Mutations in an antibody Fv against a bacterial transposase

The starting design is an antibody Fv with no well-defined predicted position on its target, a bacterial transposase or possibly one domain of it.

Target sequence: MSRLGRPSKYSDEFKRDAVELVFSTGRPINQVARELGLSHETLRNWVRAAKQQAEVGDGAEAEAADKDAELARLRKRVAELETEKEILRKAAAYFAQEMDR

Starting design: VH: QITLKESGPTLVKPTQTLTLTCTVSGFSLTNYMVHWIRQPPGKALEWLGVIAQLGFTYYNAAFMSRLTITKDNSKNQVVLTMNNMDPVDTATYYCARSKKLDREPHYWGQGTLVTVSS VL: DIQMTQSPSSLSASVGDRVTITCKASQDIEDDLAWYQQKPGKAPKLLIYDASTRYTGVPDRFSGSGYGTDFTFTISSLQPEDIATYFCQQRYSSVHTFGQGTKLEIK

This is the structural model for those sequences.
Amino acid sequence: MSRLGRPSKYSDEFKRDAVELVFSTGRPINQVARELGLSHETLRNWVRAAKQQAEVGDGAEAEAADKDAELARLRKRVAELETEKEILRKAAAYFAQEMDR
Amino acid sequence: QITLKESGPTLVKPTQTLTLTCTVSGFSLTNYMVHWIRQPPGKALEWLGVIAQLGFTYYNAAFMSRLTITKDNSKNQVVLTMNNMDPVDTATYYCARSKKLDREPHYWGQGTLVTVSS
Amino acid sequence: DIQMTQSPSSLSASVGDRVTITCKASQDIEDDLAWYQQKPGKAPKLLIYDASTRYTGVPDRFSGSGYGTDFTFTISSLQPEDIATYFCQQRYSSVHTFGQGTKLEIK
Repeated sequence: MSRLGRPSKYSDEFKRDAVELVFSTGRPINQVARELGLSHETLRNWVRAAKQQAEVGDGAEAEAADKDAELARLRKRVAELETEKEILRKAAAYFAQEMDR
Repeated sequence: QITLKESGPTLVKPTQTLTLTCTVSGFSLTNYMVHWIRQPPGKALEWLGVIAQLGFTYYNAAFMSRLTITKDNSKNQVVLTMNNMDPVDTATYYCARSKKLDREPHYWGQGTLVTVSS
Repeated sequence: DIQMTQSPSSLSASVGDRVTITCKASQDIEDDLAWYQQKPGKAPKLLIYDASTRYTGVPDRFSGSGYGTDFTFTISSLQPEDIATYFCQQRYSSVHTFGQGTKLEIK
């Protein structure tokens, strides 16, 4: 339990968890700060920074979702075409074999 | 493709209990809080309450004695229950979701008008 | 609960005018204030959060300022499409109170 004390330099994971606690519980920022041994201003700055990144991520998240949908559609289409191609290859090989008689 | 849709009775008699269901899609209720807000015709928005990701609820003091918000994450439903309805409770009722890492209602349902009359 | 007092309750202005709406909180809410625009028959839209930060896609003519208890929302040059009711909302506490609204009309 060597980490019961307040770290002198906060890890990215600790900052992320602190911000997540604010949003997942709905508690006021000053209450969460007191519970974690942080100054109110420190936690507020982390929350503000996370909201800025979430705004950028909203655009990236929407763009990523559009790309994922297109990838899924294209992968499905590739699988269909590969199946169709294999059927045609087998059919062509079968008919070529029958015609060599 | 985030959607919220309010459903329930549109007419309620005085003293009856109102139950409204917010059905959500395009996101998980484990990741976002959902607000209930109402607006009487031609009047201001009134924030009723919120249910946070972990199920904590917070209510407007003016309504907390007759207001309950619950959710079922697996059914994608948030339920508003308001007891002892009165004609002054006639309003359009909205459910709304915040943005990621945010608490402000941003994505709103279309709203449902609930009329309370004899 | 934190009460939000908005003024004026209604406002009439001409296209091109600078419009100012104020919101007062019953206690210090730092900058945990949002502004919404609501057009008739529609749900509100978020314009400003954290008192002064414009949400993505909101035109530059909309701005907000303030800290503590006194907040200001400004439309620098009023446009015809800005006819709406505007609301402030605090989110400093877990109870997120709205102001009474300001109905904006064009002369």

All structures and outcomes here are computed rather than measured, and real binding may differ. Binder residues carry H: or L: for the heavy or light chain, each numbered sequentially, while target residues have no prefix. Every step mutates the template, the best design so far, and is compared with it.

Step 1. L:Y49N/L:S94I replaces a framework aromatic with a small amide and puts a branched hydrophobic side chain in CDR-L3. Neither original residue has an assignable partner. The variant ranks lower and is set aside. Its placement is also uncertain, so contacts cannot explain the drop.

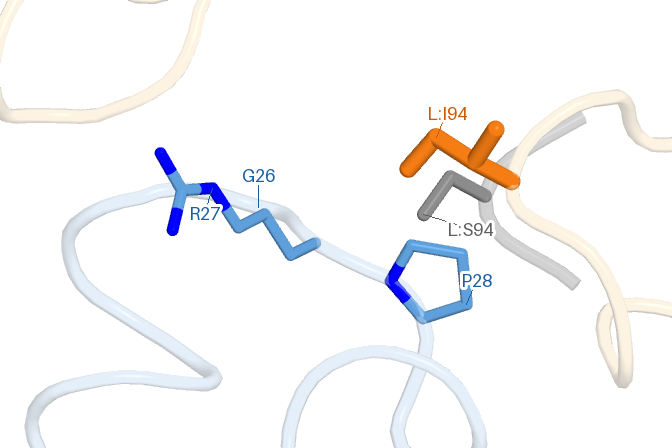
Overlay of L:S94I near target Gly26, Arg27 and Pro28, with the old side chain gray, the new one orange and target residues blue. Each close-up shows one of several predicted models, with close polar atoms joined by dashes; only those that persist from model to model count as bonds in the text.

Step 2. H:Q53R/H:R103K adds a positive charge to CDR-H2 and exchanges one basic residue for another in CDR-H3, at positions whose contacts are unknown. The pair is predicted to be neutral. Docking remains undefined, and the template is unchanged.

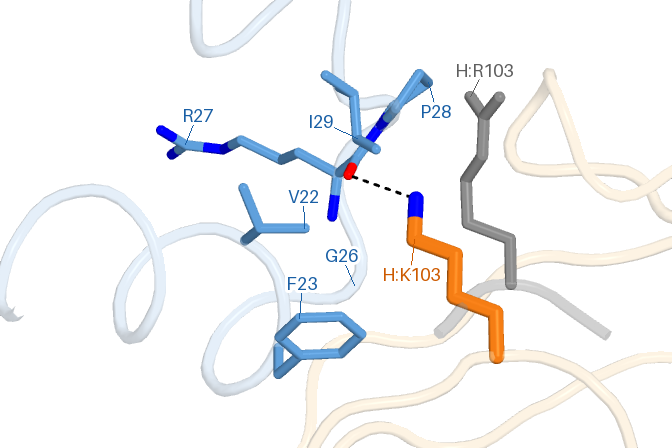
H:R103K beside target Val22, Phe23 and Gly26 through Ile29.

Step 3. H:K99D/L:D32R reverses charges in CDR-H3 and CDR-L1, again without established partners. Predicted binding is weaker. With no reliable pose before or after, neither reversal can be singled out.

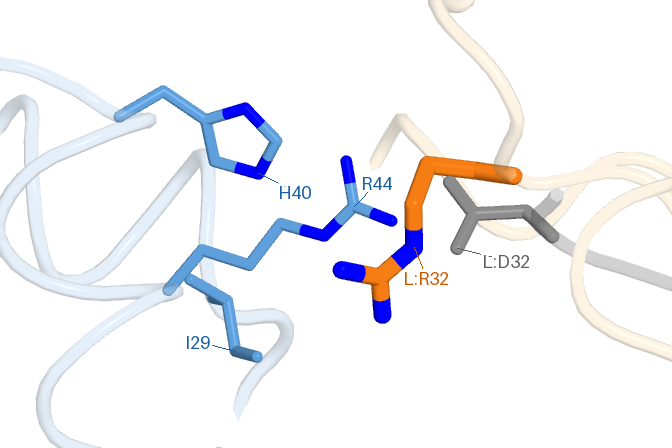
L:D32R with target Ile29, His40 and Arg44.

Step 4. L:Y92L/L:S94I turns two hydroxyl-bearing CDR-L3 residues, neither with a defined contact, into aliphatic ones. This is predicted to be deleterious, and the Fv still has no settled position. L:Ile94 is shared with step 1, but neither step tests it alone.

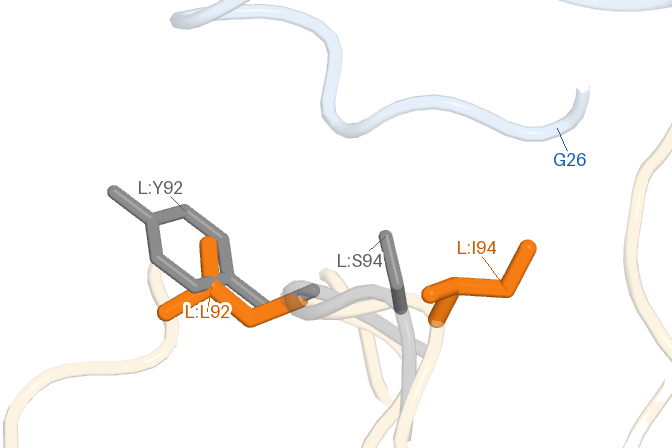
Overlay of L:Y92L/L:S94I near target Gly26.

Step 5. H:Y58E/L:T56S trades a CDR-H2 ring for a carboxylate and removes a methyl group from CDR-L2. What the old side chains touch is unclear. The design ranks below the template, with no dependable interface to suggest why.

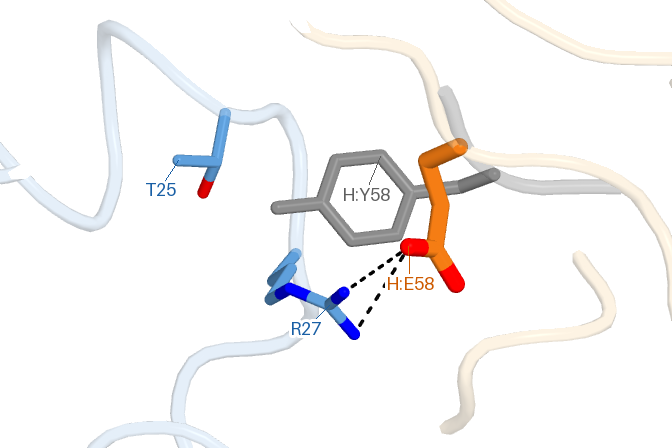
Overlay of H:Y58E near target Thr25 and Arg27.

Step 6. H:F56S/L:Y92T substitutes small polar residues for aromatics in CDR-H2 and CDR-L3, whose partners are unresolved. Binding is predicted to weaken. Loss of packing surface is plausible, though the structures are too uncertain to show it. The starting design remains the template.

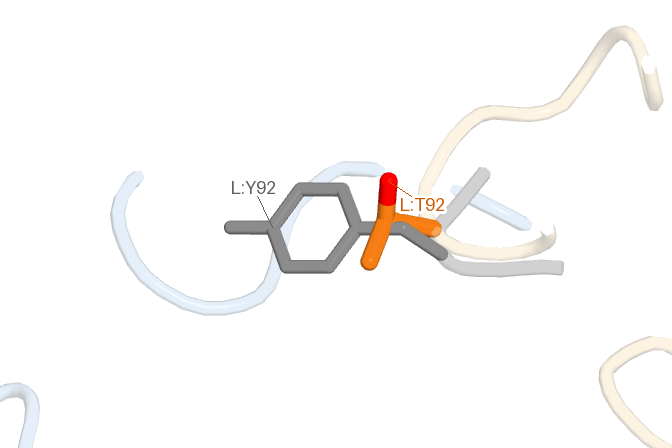
Overlay of L:Y92T, with no target residue close enough to draw.

Step 7. H:D102H replaces a CDR-H3 carboxylate of unknown contacts with an imidazole. The mutation is predicted to be beneficial and enters the template. The Fv now has a defined pose, with H:His102 against Lys51. An aspartate might seem the natural partner for lysine, but this site may prefer a ring that can lie along the side chain and is cheaper to desolvate.

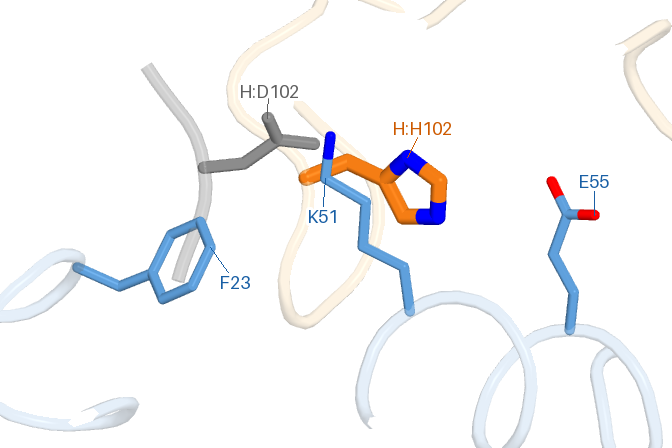
H:D102H among target Phe23, Lys51 and Glu55.

Step 8. H:R103F changes the next CDR-H3 residue, an arginine that rests on Phe23 and hydrogen bonds to the Arg27 backbone. The variant ranks higher and becomes the template. H:Phe103 gives up the hydrogen bond but contacts Val22 as well as Phe23. This nonpolar patch probably suits a ring better than a charge, consistent with the neutral result when lysine occupies the position in step 2.

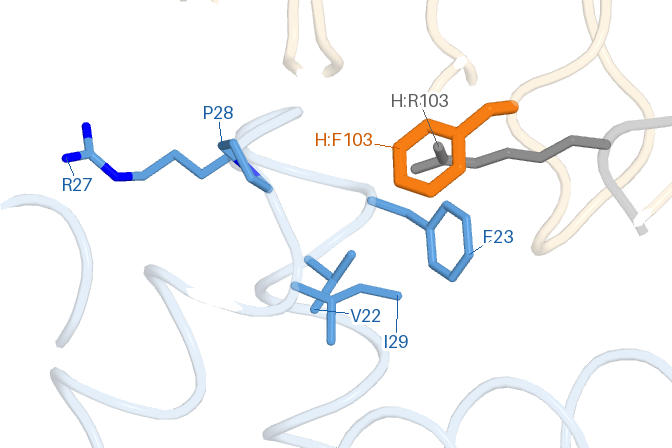
H:R103F with target Val22, Phe23, Arg27, Pro28 and Ile29.

Step 9. L:S94E lengthens and charges a CDR-L3 serine that hydrogen bonds to the Gly26 backbone and touches Pro28. Predicted binding is much weaker, and the pose is no longer reliable. The serine sits close to the target loop, where there may be little room for glutamate. A size limit would also fit the isoleucine variants of steps 1 and 4.

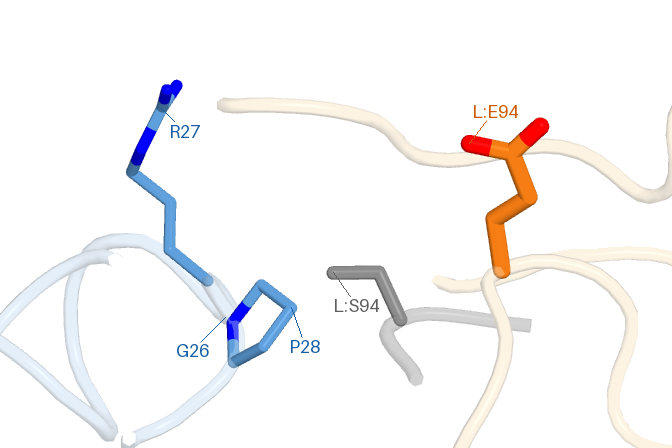
Overlay of L:S94E at target Gly26, Arg27 and Pro28.

Step 10. L:D50N/L:T56N alters CDR-L2, where L:Asp50 forms a salt bridge with Lys51 and L:Thr56 hydrogen bonds to Glu55. The pair is predicted to be strongly deleterious, leaving the Fv without a clear placement. Asparagine keeps roughly the shape of aspartate but lacks its charge, so the lost salt bridge is a likely cause, although L:T56N may contribute.

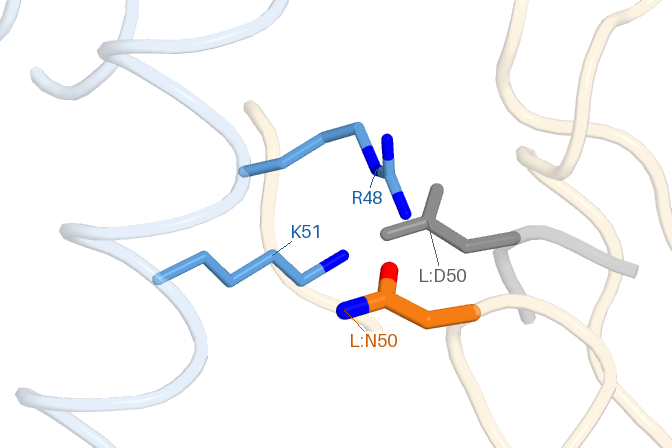
L:D50N near target Arg48 and Lys51.

Step 11. H:L54Q/L:Y92Q introduces a glutamine into each chain. H:Leu54 lies against Ser24 and shares a main-chain hydrogen bond with it, while L:Tyr92 hydrogen bonds to Asn30. This variant ranks far lower, and its docking is uncertain. Flexible glutamines may reproduce neither the leucine's packing nor the tyrosine's reach, but the effects cannot be separated.

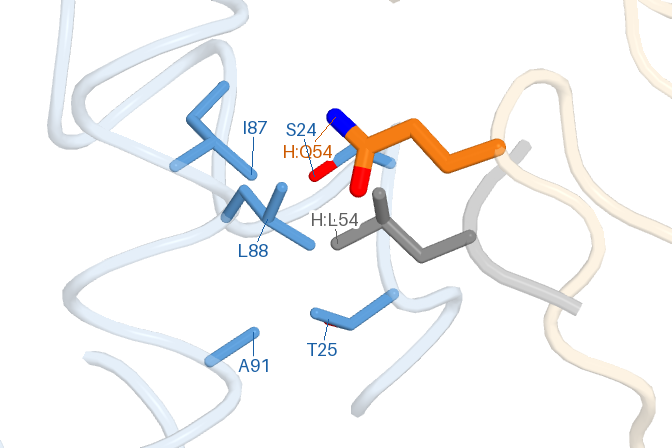
Overlay of H:L54Q with target Ser24, Thr25, Ile87, Leu88 and Ala91.

Step 12. H:Q53G/L:D31S trims residues in CDR-H2 and CDR-L1. H:Gln53 meets Ser24 through packing and a backbone hydrogen bond, and L:Asp31 forms salt bridges with Arg44 and Arg48. Predicted binding falls sharply, and no defined pose survives. Serine cannot balance the arginines' charge, and glycine may loosen CDR-H2; either could account for the loss.

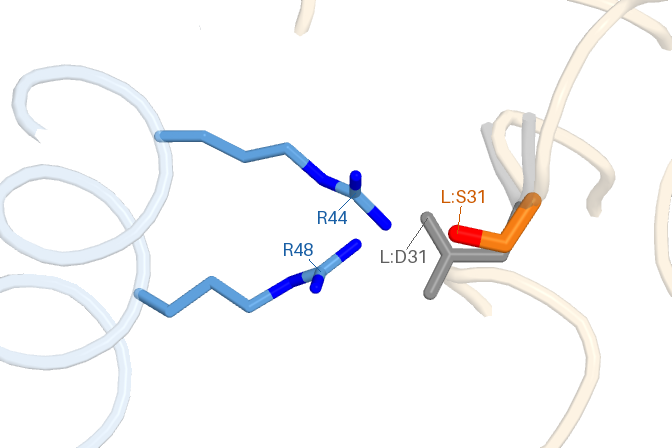
Overlay of L:D31S beside target Arg44 and Arg48.

Step 13. H:A52W places an indole where a CDR-H2 methyl group touches Thr25. The predicted effect is severely deleterious, and the Fv cannot be placed reliably. Tryptophan probably crowds the target and pushes the neighbouring binder backbone away from Ser24. The template is still that of step 8.

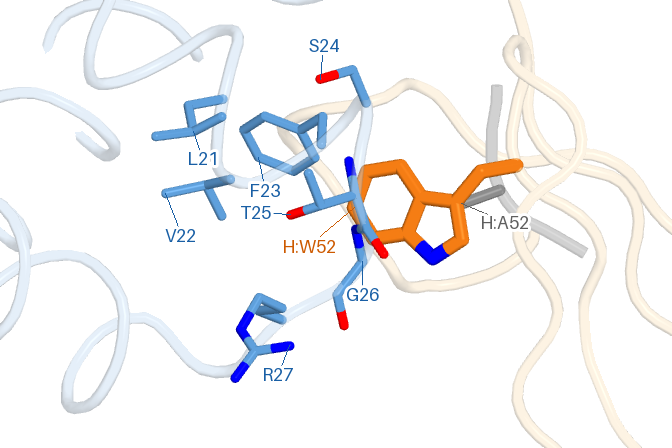
Overlay of H:A52W along target Leu21 through Arg27.

Step 14. H:S98P/H:L101Y changes CDR-H3, where H:Ser98 has no consistent target contact and H:Leu101 touches Phe23 and Ala50. Predicted binding is much stronger, and both mutations are carried forward. H:Tyr101 keeps the leucine's partners, extends to Val19, Glu20, Lys51 and Ala54, and hydrogen bonds to Glu20. It appears to fill the space between the target's helices while satisfying its hydroxyl. H:Pro98 makes no lasting contact but may stiffen the loop, so the credit belongs to the pair.

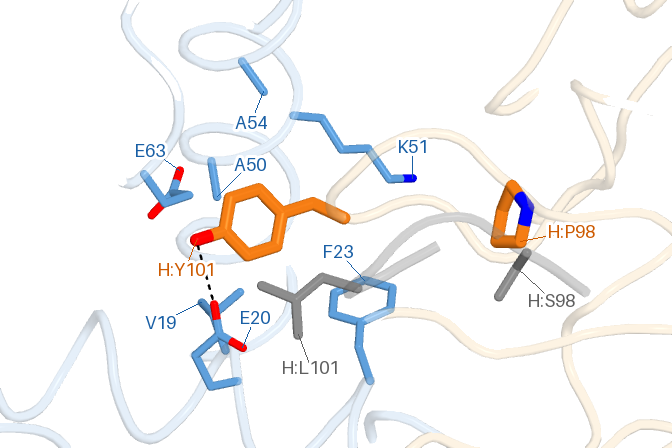
H:S98P/H:L101Y with target Val19, Glu20, Phe23, Ala50, Lys51 and Ala54.

Step 15. H:Y58I/H:H102P removes two aromatic rings. H:Tyr58 covers Thr25 and Gly26 and hydrogen bonds to the Thr25 backbone, while H:His102 leans on Lys51. The design ranks far below the template and loses its defined position. Isoleucine cannot supply that hydrogen bond, and proline may distort CDR-H3, so both are plausible causes.

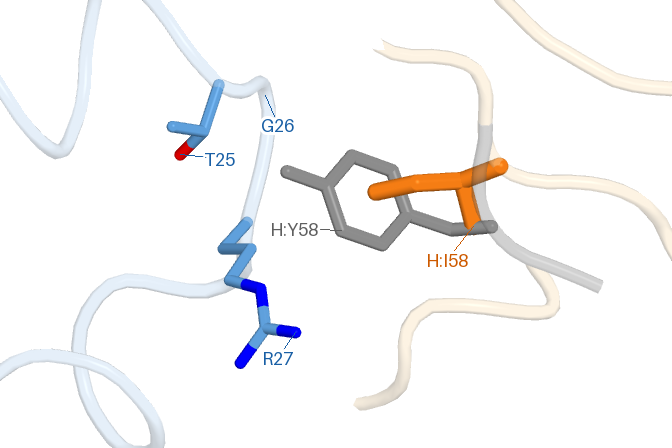
H:Y58I next to target Thr25, Gly26 and Arg27.

Step 16. L:Y55N/L:R91V replaces a CDR-L2 tyrosine that contacts Glu55 and a CDR-L3 arginine that lies near the likewise positive Lys51. Together they are predicted to be beneficial and join the template. Neither new residue consistently touches the target, so relief of charge repulsion is a reasonable inference, though L:R91V is not tested alone. Elsewhere, L:Glu30 switches its hydrogen bond from His40 to Asn30 and settles against Arg44. That arginine gains a salt bridge with L:Asp32 and loses a hydrogen bond with L:Tyr67.

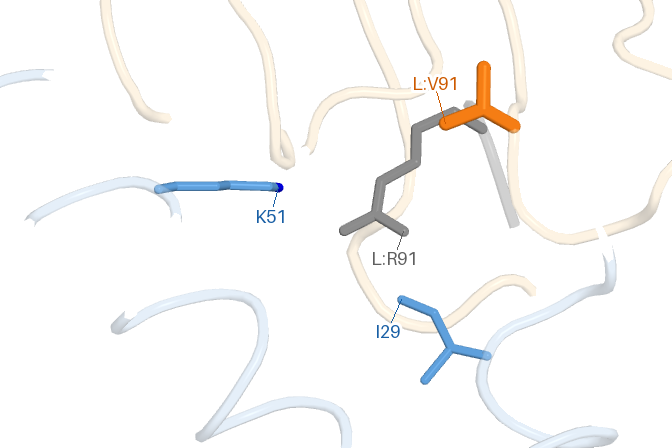
L:R91V near target Ile29 and Lys51.

Step 17. H:F103P puts proline in place of the ring that now contacts Val22, Phe23, Gly26 and Ile29. The variant ranks lower and is not kept. H:Pro103 only grazes Phe23 and Lys51, and the Fv shifts: L:Glu30 trades Asn30 for His40, and L:Ser94 gains a hydrogen bond to the Gly26 backbone. These bonds apparently do not compensate for the lost hydrophobic packing.

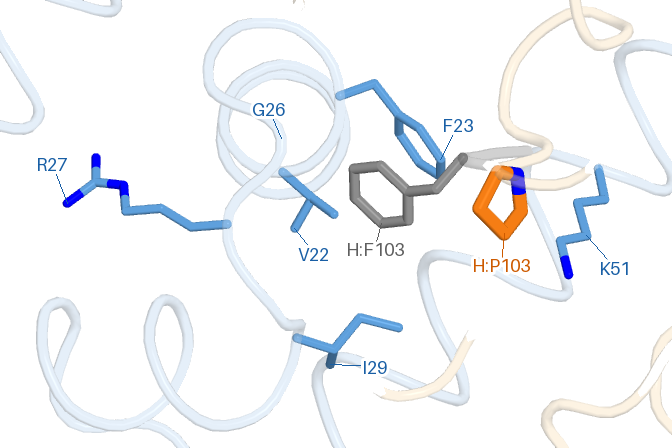
H:F103P with target Val22, Phe23, Gly26, Ile29 and Lys51.

The best design overall comes from step 16 and carries H:S98P/H:L101Y/H:D102H/H:R103F/L:Y55N/L:R91V. It ranks far higher than the start, and its interface is predicted with confidence.

Final design: VH: QITLKESGPTLVKPTQTLTLTCTVSGFSLTNYMVHWIRQPPGKALEWLGVIAQLGFTYYNAAFMSRLTITKDNSKNQVVLTMNNMDPVDTATYYCARPKKYHFEPHYWGQGTLVTVSS VL: DIQMTQSPSSLSASVGDRVTITCKASQDIEDDLAWYQQKPGKAPKLLIYDASTRNTGVPDRFSGSGYGTDFTFTISSLQPEDIATYFCQQVYSSVHTFGQGTKLEIK

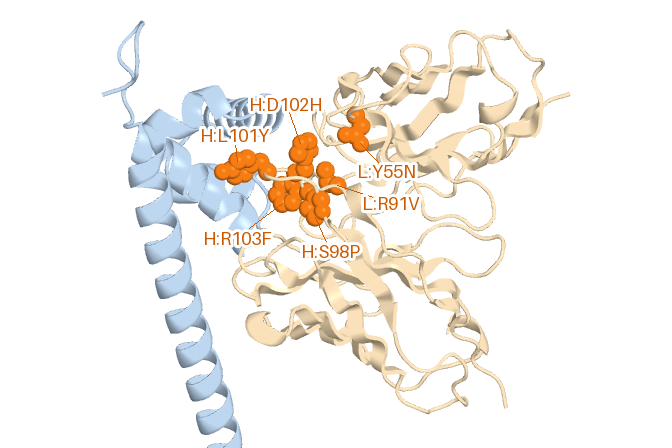
The final complex, with the target pale blue, the binder pale orange and side chains that differ from the start as orange spheres.

Against this target, the predictions favor an aromatic CDR-H3 over the helical surface around Phe23 and Lys51. H:Tyr101 spans the helices and reaches Glu20, H:His102 lies against Lys51, and H:Phe103 covers Val22, Phe23 and Ile29. Along the stretch from Ser24 to Pro28, they favor a close approach, with small side chains at H:Ala52 and L:Ser94, backbone hydrogen bonds from H:Gln53 and H:Leu54, and rings at H:Phe56 and H:Tyr58.

Around this core, the preferred model matches the target's charges. L:Glu30, L:Asp31 and L:Asp32 meet Arg44, with L:Asp31 also reaching Arg48, while L:Asp50 pairs with Lys51 and H:Lys99 with Glu55. L:Tyr92 adds a hydrogen bond to Asn30. Support for these positions comes from modelled contacts and, for most, paired mutations, so their individual weights are uncertain. The predictions argue against bulk at H:52 or L:94, proline in place of the CDR-H3 rings, removal of the light chain's interface acids, and probably a positive charge at L:91 beside Lys51.